Substitutions in a minibinder against a MaoC-like domain-containing protein

The starting design is a 64-residue minibinder that lays its second strand alongside a strand of the target, a MaoC-like domain-containing protein. All structures and outcomes here reflect what a model predicts, and none has been measured.

Target sequence: MEISTTESTQVRRLFLEDLQVGDHWLSDEREITAEDVADFALLTGDHDPLHEDGGMASPFGEPIAHGLLGLSVLAGLSSSRPAIATLALVGISDWQFDSPVFFGDVVCVRTEVREVQPHGRRAGRVTWTRELINQHGRVVQRGQFITLVSARSRIRRDAKHETASPRSLPAR

Starting design: MEKLFTEKEYEKALKILKKKVKENGLKDEEQEIEIEFEDEKGNRVFIFAKKVKTLEKMLKRFFR

Predicted starting complex, target first:
Amino acid sequence: MEISTTESTQVRRLFLEDLQVGDHWLSDEREITAEDVADFALLTGDHDPLHEDGGMASPFGEPIAHGLLGLSVLAGLSSSRPAIATLALVGISDWQFDSPVFFGDVVCVRTEVREVQPHGRRAGRVTWTRELINQHGRVVQRGQFITLVSARSRIRRDAKHETASPRSLPAR
Amino acid sequence: MEKLFTEKEYEKALKILKKKVKENGLKDEEQEIEIEFEDEKGNRVFIFAKKVKTLEKMLKRFFR
């Protein structure tokens, strides 16, 4: 069995020029287990009774995963597909935790290109719509990620254009 | 967002999946698989899974 995050699989890297508004991806699935929740609580120190296995604090009749665990799993599921030439995570905006994630839920991620803005000639600012979707097709979390994505010309041209901007001059 | 795709898109995606499964000879059901197609609006759609059965399940979940 090959795991795309740990085994060398030839995945074409997508640069800024390869993205079109409306492109979207569906990720592989991942179960969120009681063990995941316990590990996240230990890692972060968030031991709120809402997340306690066997606890009765939850208003939903059973324990729920941390909202941020769901968000973290979403980021992980999205890290290798699409395989984007990402330079930086700039922000997460308008994030909504619409429904709880229960222990044993199986989730996947939808990622869609919502907007692409130039950021000089070597990068772009890409706004992604992202959704965490459970085994019933319900969107349980949603919002936007904003990233800087490298342009292909920057990688294909090790030297800057001879008409480069003033900021490329060595004296700066 | 229970129904992401139309019935025509489902049939297209399923045909592409079946073709890829046949080309791989069903030697490794756990082989990573990705399908790509255009939706009816002309947008590109990519669906990835570590297992063929997972991808089949996802198609049913999002198209039906």

Binder R44, F46 and F48 form backbone hydrogen bonds with target H24, L26 and D28. Binder L4, F5, I47, M58 and F62 gather around target L26. Salt bridges join binder R44 to target D23, binder E32 to target R81, and binder K57 and R61 to target E29. Every substitution is in the binder, and each mutant is made from the parent, the best design so far.

Our calculations indicate that M1->Y/R44->L/V45->A/K50->E strongly disfavors complex formation. No reliable pose emerges. Leucine cannot keep the salt bridge to target D23, and glutamate puts a negative charge near target D28, so either may contribute.

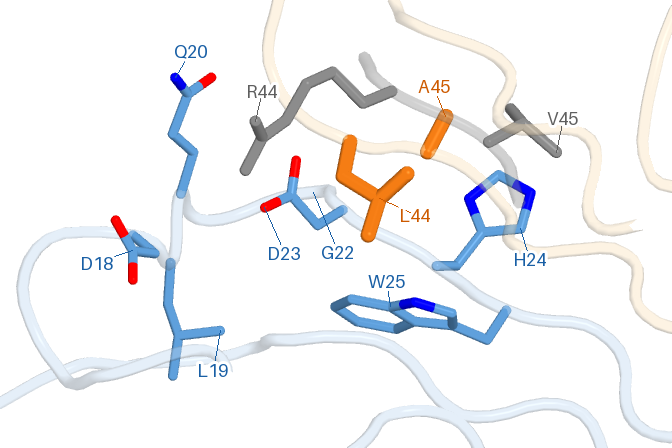
R44->L/V45->A laid onto the parent's pose near target D18, D23 and H24, with old side chains gray, new ones orange and target residues blue. In every panel, a dashed line is a polar contact in that particular model; the text follows the consensus of the predictions, so the two can differ.

Against the target, E2->P/F5->D/F46->Y/K50->Q is predicted to perform far worse than the parent. The strand pairing survives, but the binder shifts, position 5 leaves target L26, and binder K57 loses its salt bridge. Aspartate is probably a poor replacement for a ring in a hydrophobic cluster.

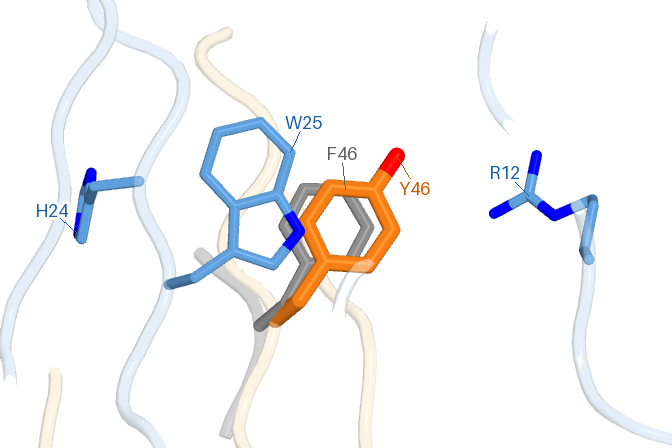
F46->Y with target R12, H24 and W25.

The computed effect of M1->D/K27->S/I33->V/F62->Y on binding is neutral, and the parent stays. Binder position 1 gives up target E131, while 27 and 33 lie outside the interface. Binder Y62 keeps the old ring's packing and adds target G137.

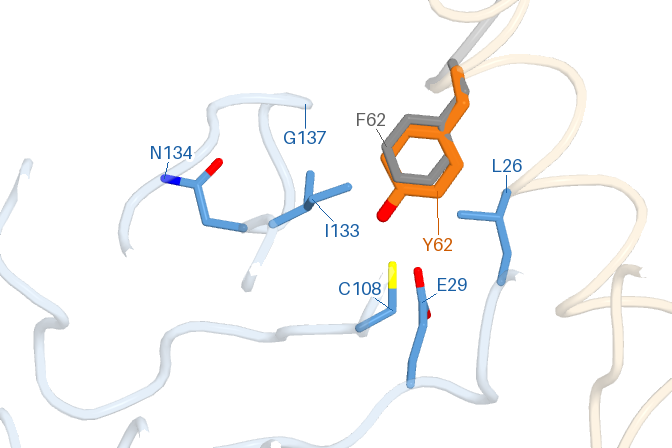
F62->Y with target L26, C108, I133 and G137.

The L4->Y/E32->M/E34->L/K50->M mutant is expected to bind far less avidly than the parent. Its placement is uncertain. Removing both acids near target R81 may be costly, as may a bulkier side chain against target L26 and R110.

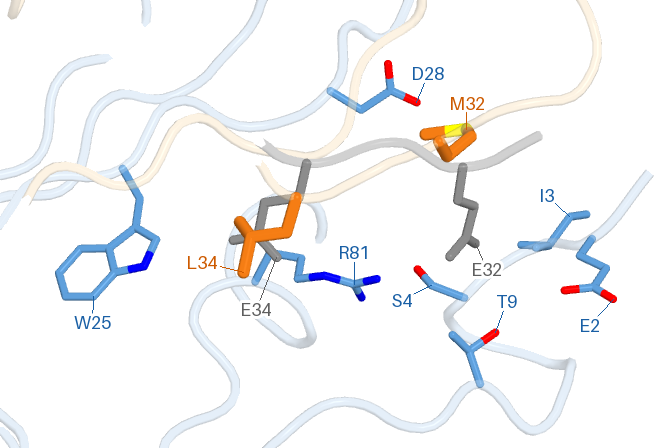
E32->M/E34->L laid onto the parent's pose near target W25, D28 and R81.

In our screen, I47->S/F62->Y is predicted to weaken binding greatly. The model cannot place this mutant with confidence. Since binder Y62 is tolerated in an earlier mutant, suspicion falls on the small, polar serine, which offers target L26 little to pack against.

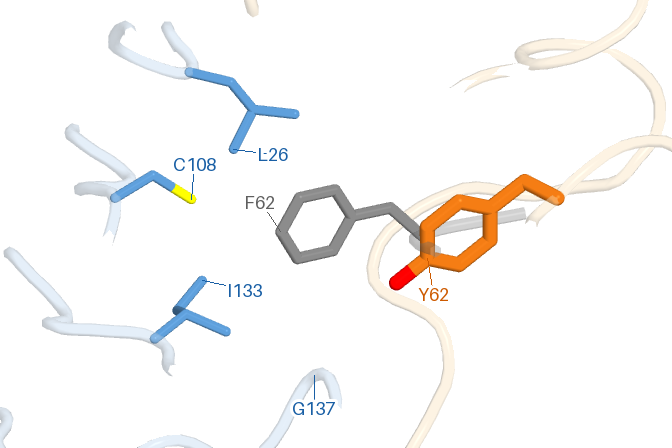
F62->Y laid onto the parent's pose near target L26, C108 and I133.

Our calculations indicate that F46->M/K50->L/K57->E/F62->L disfavors complex formation. Reversing the charge at binder position 57 removes a salt bridge to target E29, and binder L62 only grazes the patch that phenylalanine covers. The pose shifts, and binder R44 loses its bridge to target D23.

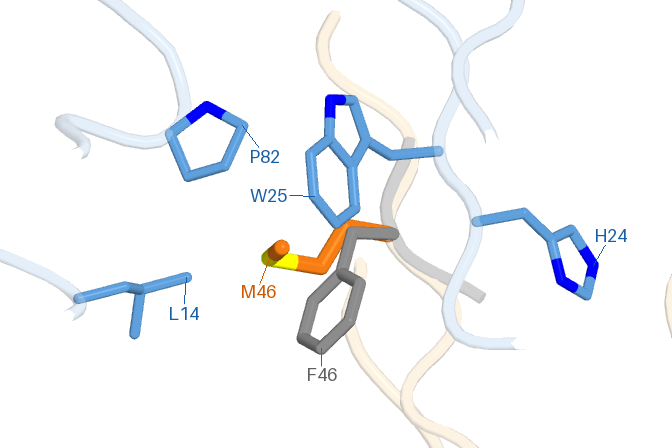
F46->M with target W25 and P82.

Against the target, V45->R/K50->V is modelled as far worse than the parent. No dependable pose remains to explain why. Arginine may fit poorly where valine rests on target H24, and the second substitution removes a positive charge beside target D28.

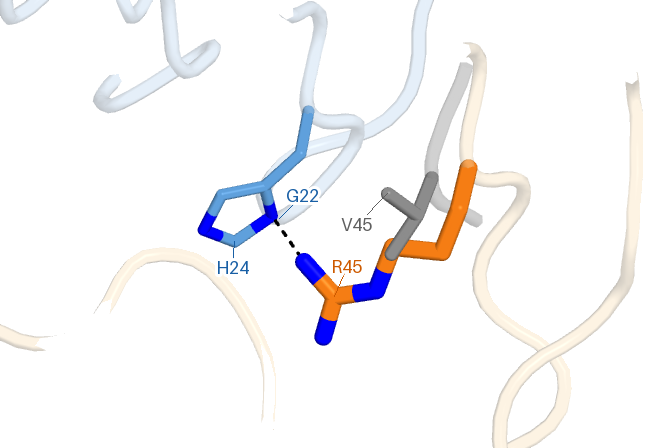
V45->R with target G22 and H24.

The predicted effect of M1->G/E2->L/F48->Y/R61->K on binding is favorable, and this mutant becomes the parent. Where binder E2 only brushes target G137, L2 makes a backbone hydrogen bond to it and packs against target I133 and V139. This hydrophobic anchor plausibly outweighs the contacts lost from position 1 to target E131 and from position 61 to target Q135. Binder Y48 keeps the old ring's contacts, and K61 still pairs with target E29.

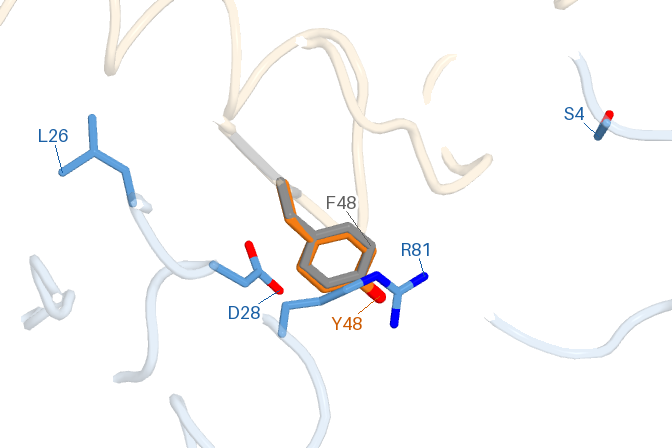
F48->Y with target L26, D28 and R81.

The R44->Y/T54->R mutant is expected to bind less avidly than the parent. Binder R54 gains salt bridges to target D28 and E29 in a shifted pose. However, Y44 loses the bridge to target D23, the hydrogen bond to target D18 and the packing against target Q20, which apparently matter more.

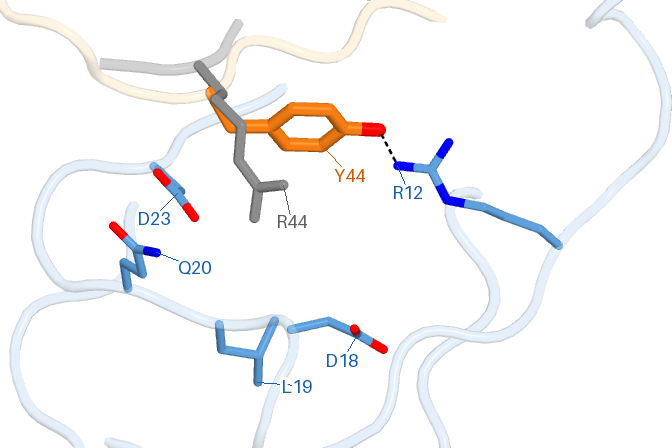
R44->Y with target D18, Q20 and D23.

In our screen, F5->D/F46->M/I47->L/A49->F is predicted to weaken binding sharply. The binder finds no clear position. Aspartate again replaces a ring that covers target L26, though reshaping three side chains on the pairing strand could also be responsible.

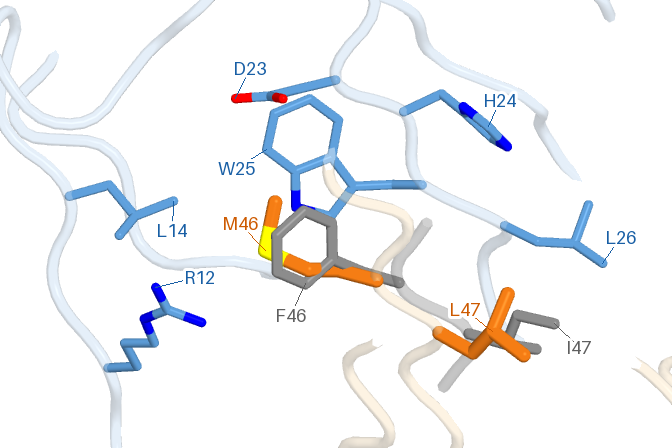
F46->M/I47->L with target D23, W25 and L26.

Our calculations indicate that L2->E/F46->Y disfavors complex formation. Restoring glutamate undoes the packing against target I133 and V139 and the bond to target G137, which supports a role for binder L2. The tyrosine may share the blame, since it keeps target W25 but trades target D23 for L14. Binder R44 also loses target D18 and Q20.

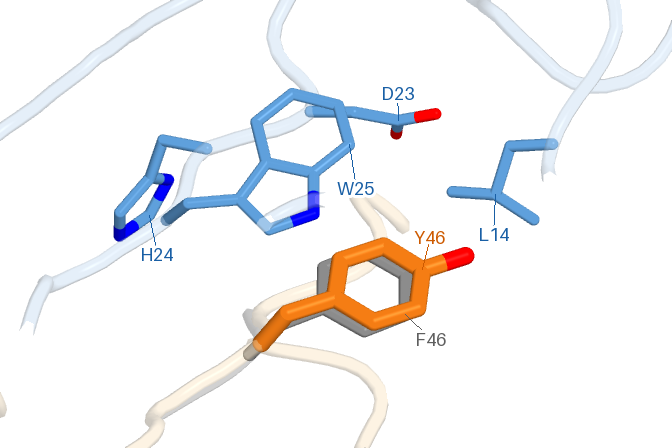
F46->Y with target L14, D23 and W25.

Against the target, N43->L/R44->K/Y48->E/K50->H is predicted to perform far worse than the parent. Its pose is unresolved. Glutamate replaces a ring lying against acidic target D28, and lysine may not reproduce the arginine's network with target D18 and D23.

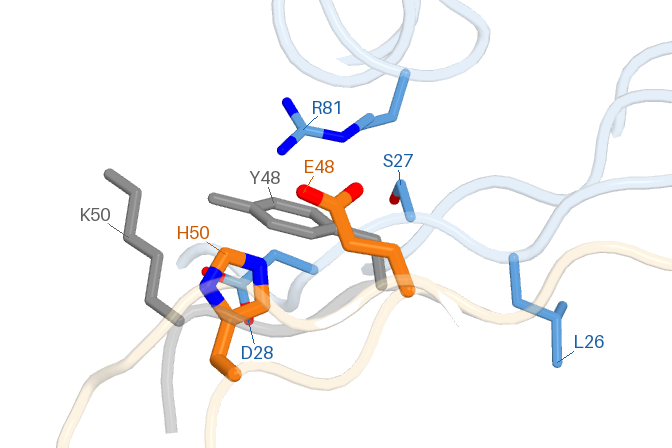
Y48->E/K50->H laid onto the parent's pose near target D28 and R81.

The computed effect of Y48->R/K50->Q on binding is severely detrimental. Both positions keep their backbone hydrogen bonds, but binder R48 now sits close to target R81. Repulsion between these positive charges is a likely cause, although the glutamine is not tested alone.

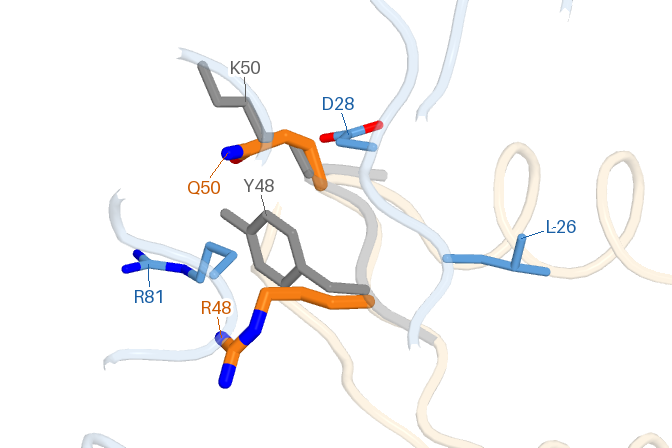
Y48->R/K50->Q with target L26, D28 and R81.

The K19->N/I47->R mutant is expected to bind far less avidly than the parent. Binder position 19 stays clear of the target. Binder R47 still touches target L26, but in a different pose, probably because the original hydrophobic cluster cannot accommodate a long, charged side chain.

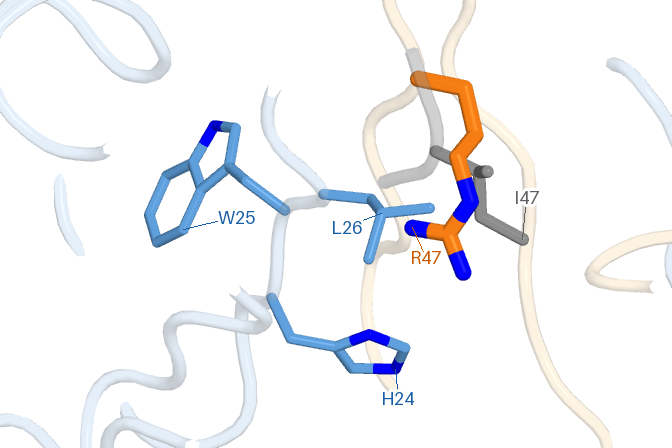
I47->R with target H24, W25 and L26.

In our screen, L2->I/L4->F/V45->L/M58->L is predicted to weaken binding greatly. Binder I2 loses the anchor on target I133, G137 and V139, and binder F4 and F5 come away from target L26 as the pose shifts. All four substitutions remain hydrophobic, which suggests that shape matters too.

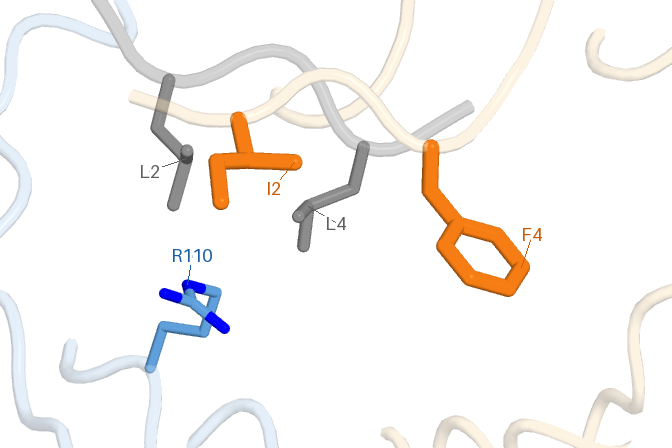
L2->I/L4->F near target R110, with the parent laid onto the new pose.

Our calculations indicate that E9->D/I47->V favors complex formation, and both substitutions are kept. Binder V47 packs against target L26 as isoleucine does, position 9 makes no lasting contact either way, and binder K61 gains a hydrogen bond to the backbone of target N134. The smaller valine may let the cluster settle, but the contacts do not establish the cause.

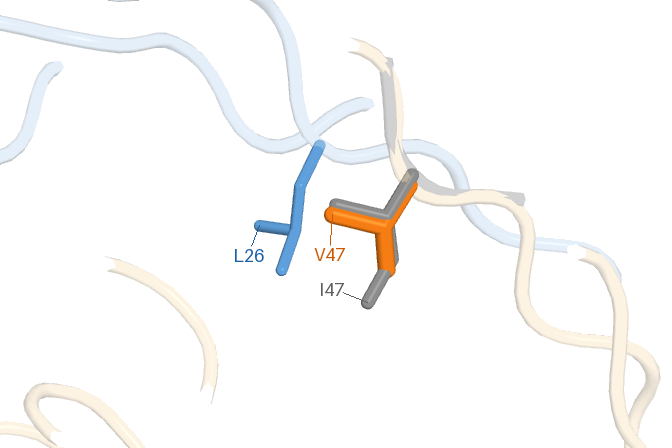
I47->V with target L26.

The best design carries M1->G/E2->L/E9->D/I47->V/F48->Y/R61->K. Its interface is confidently modelled, and it is predicted to bind far better than the starting design.

Final design: GLKLFTEKDYEKALKILKKKVKENGLKDEEQEIEIEFEDEKGNRVFVYAKKVKTLEKMLKKFFR

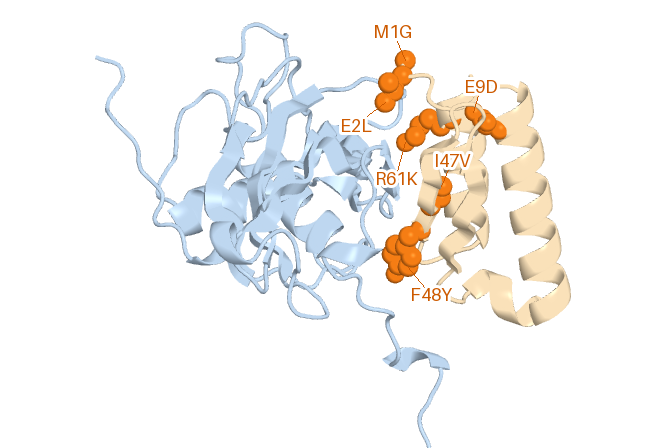
The final complex, with the target pale blue, the binder pale orange and side chains that differ from the start as orange spheres.

The predictions favor a binder whose residues 44 to 48 pair with target H24 to D28, with hydrophobic side chains surrounding target L26. In the binder, that means L4 and F5, valine or isoleucine at 47, and an aromatic ring at 62. Leucine at binder position 2 extends the interface to target I133 and V139. Along the strand, the favored designs keep valine at 45 against target H24, phenylalanine at 46 against target W25, and an aromatic ring at 48 against target D28 and R81.

Around this core, the predictions favor complementary charges: binder R44 for target D23, basic residues at binder 57 and 61 for target E29, and acids at binder 32 and 34 for target R81. They argue against polar or charged residues at binder 5 and 47, a charge at 48, and reshaping the leucines at 2 and 4. Every mutant that replaces binder K50 also fares worse, though always alongside other substitutions, so keeping it is a precaution.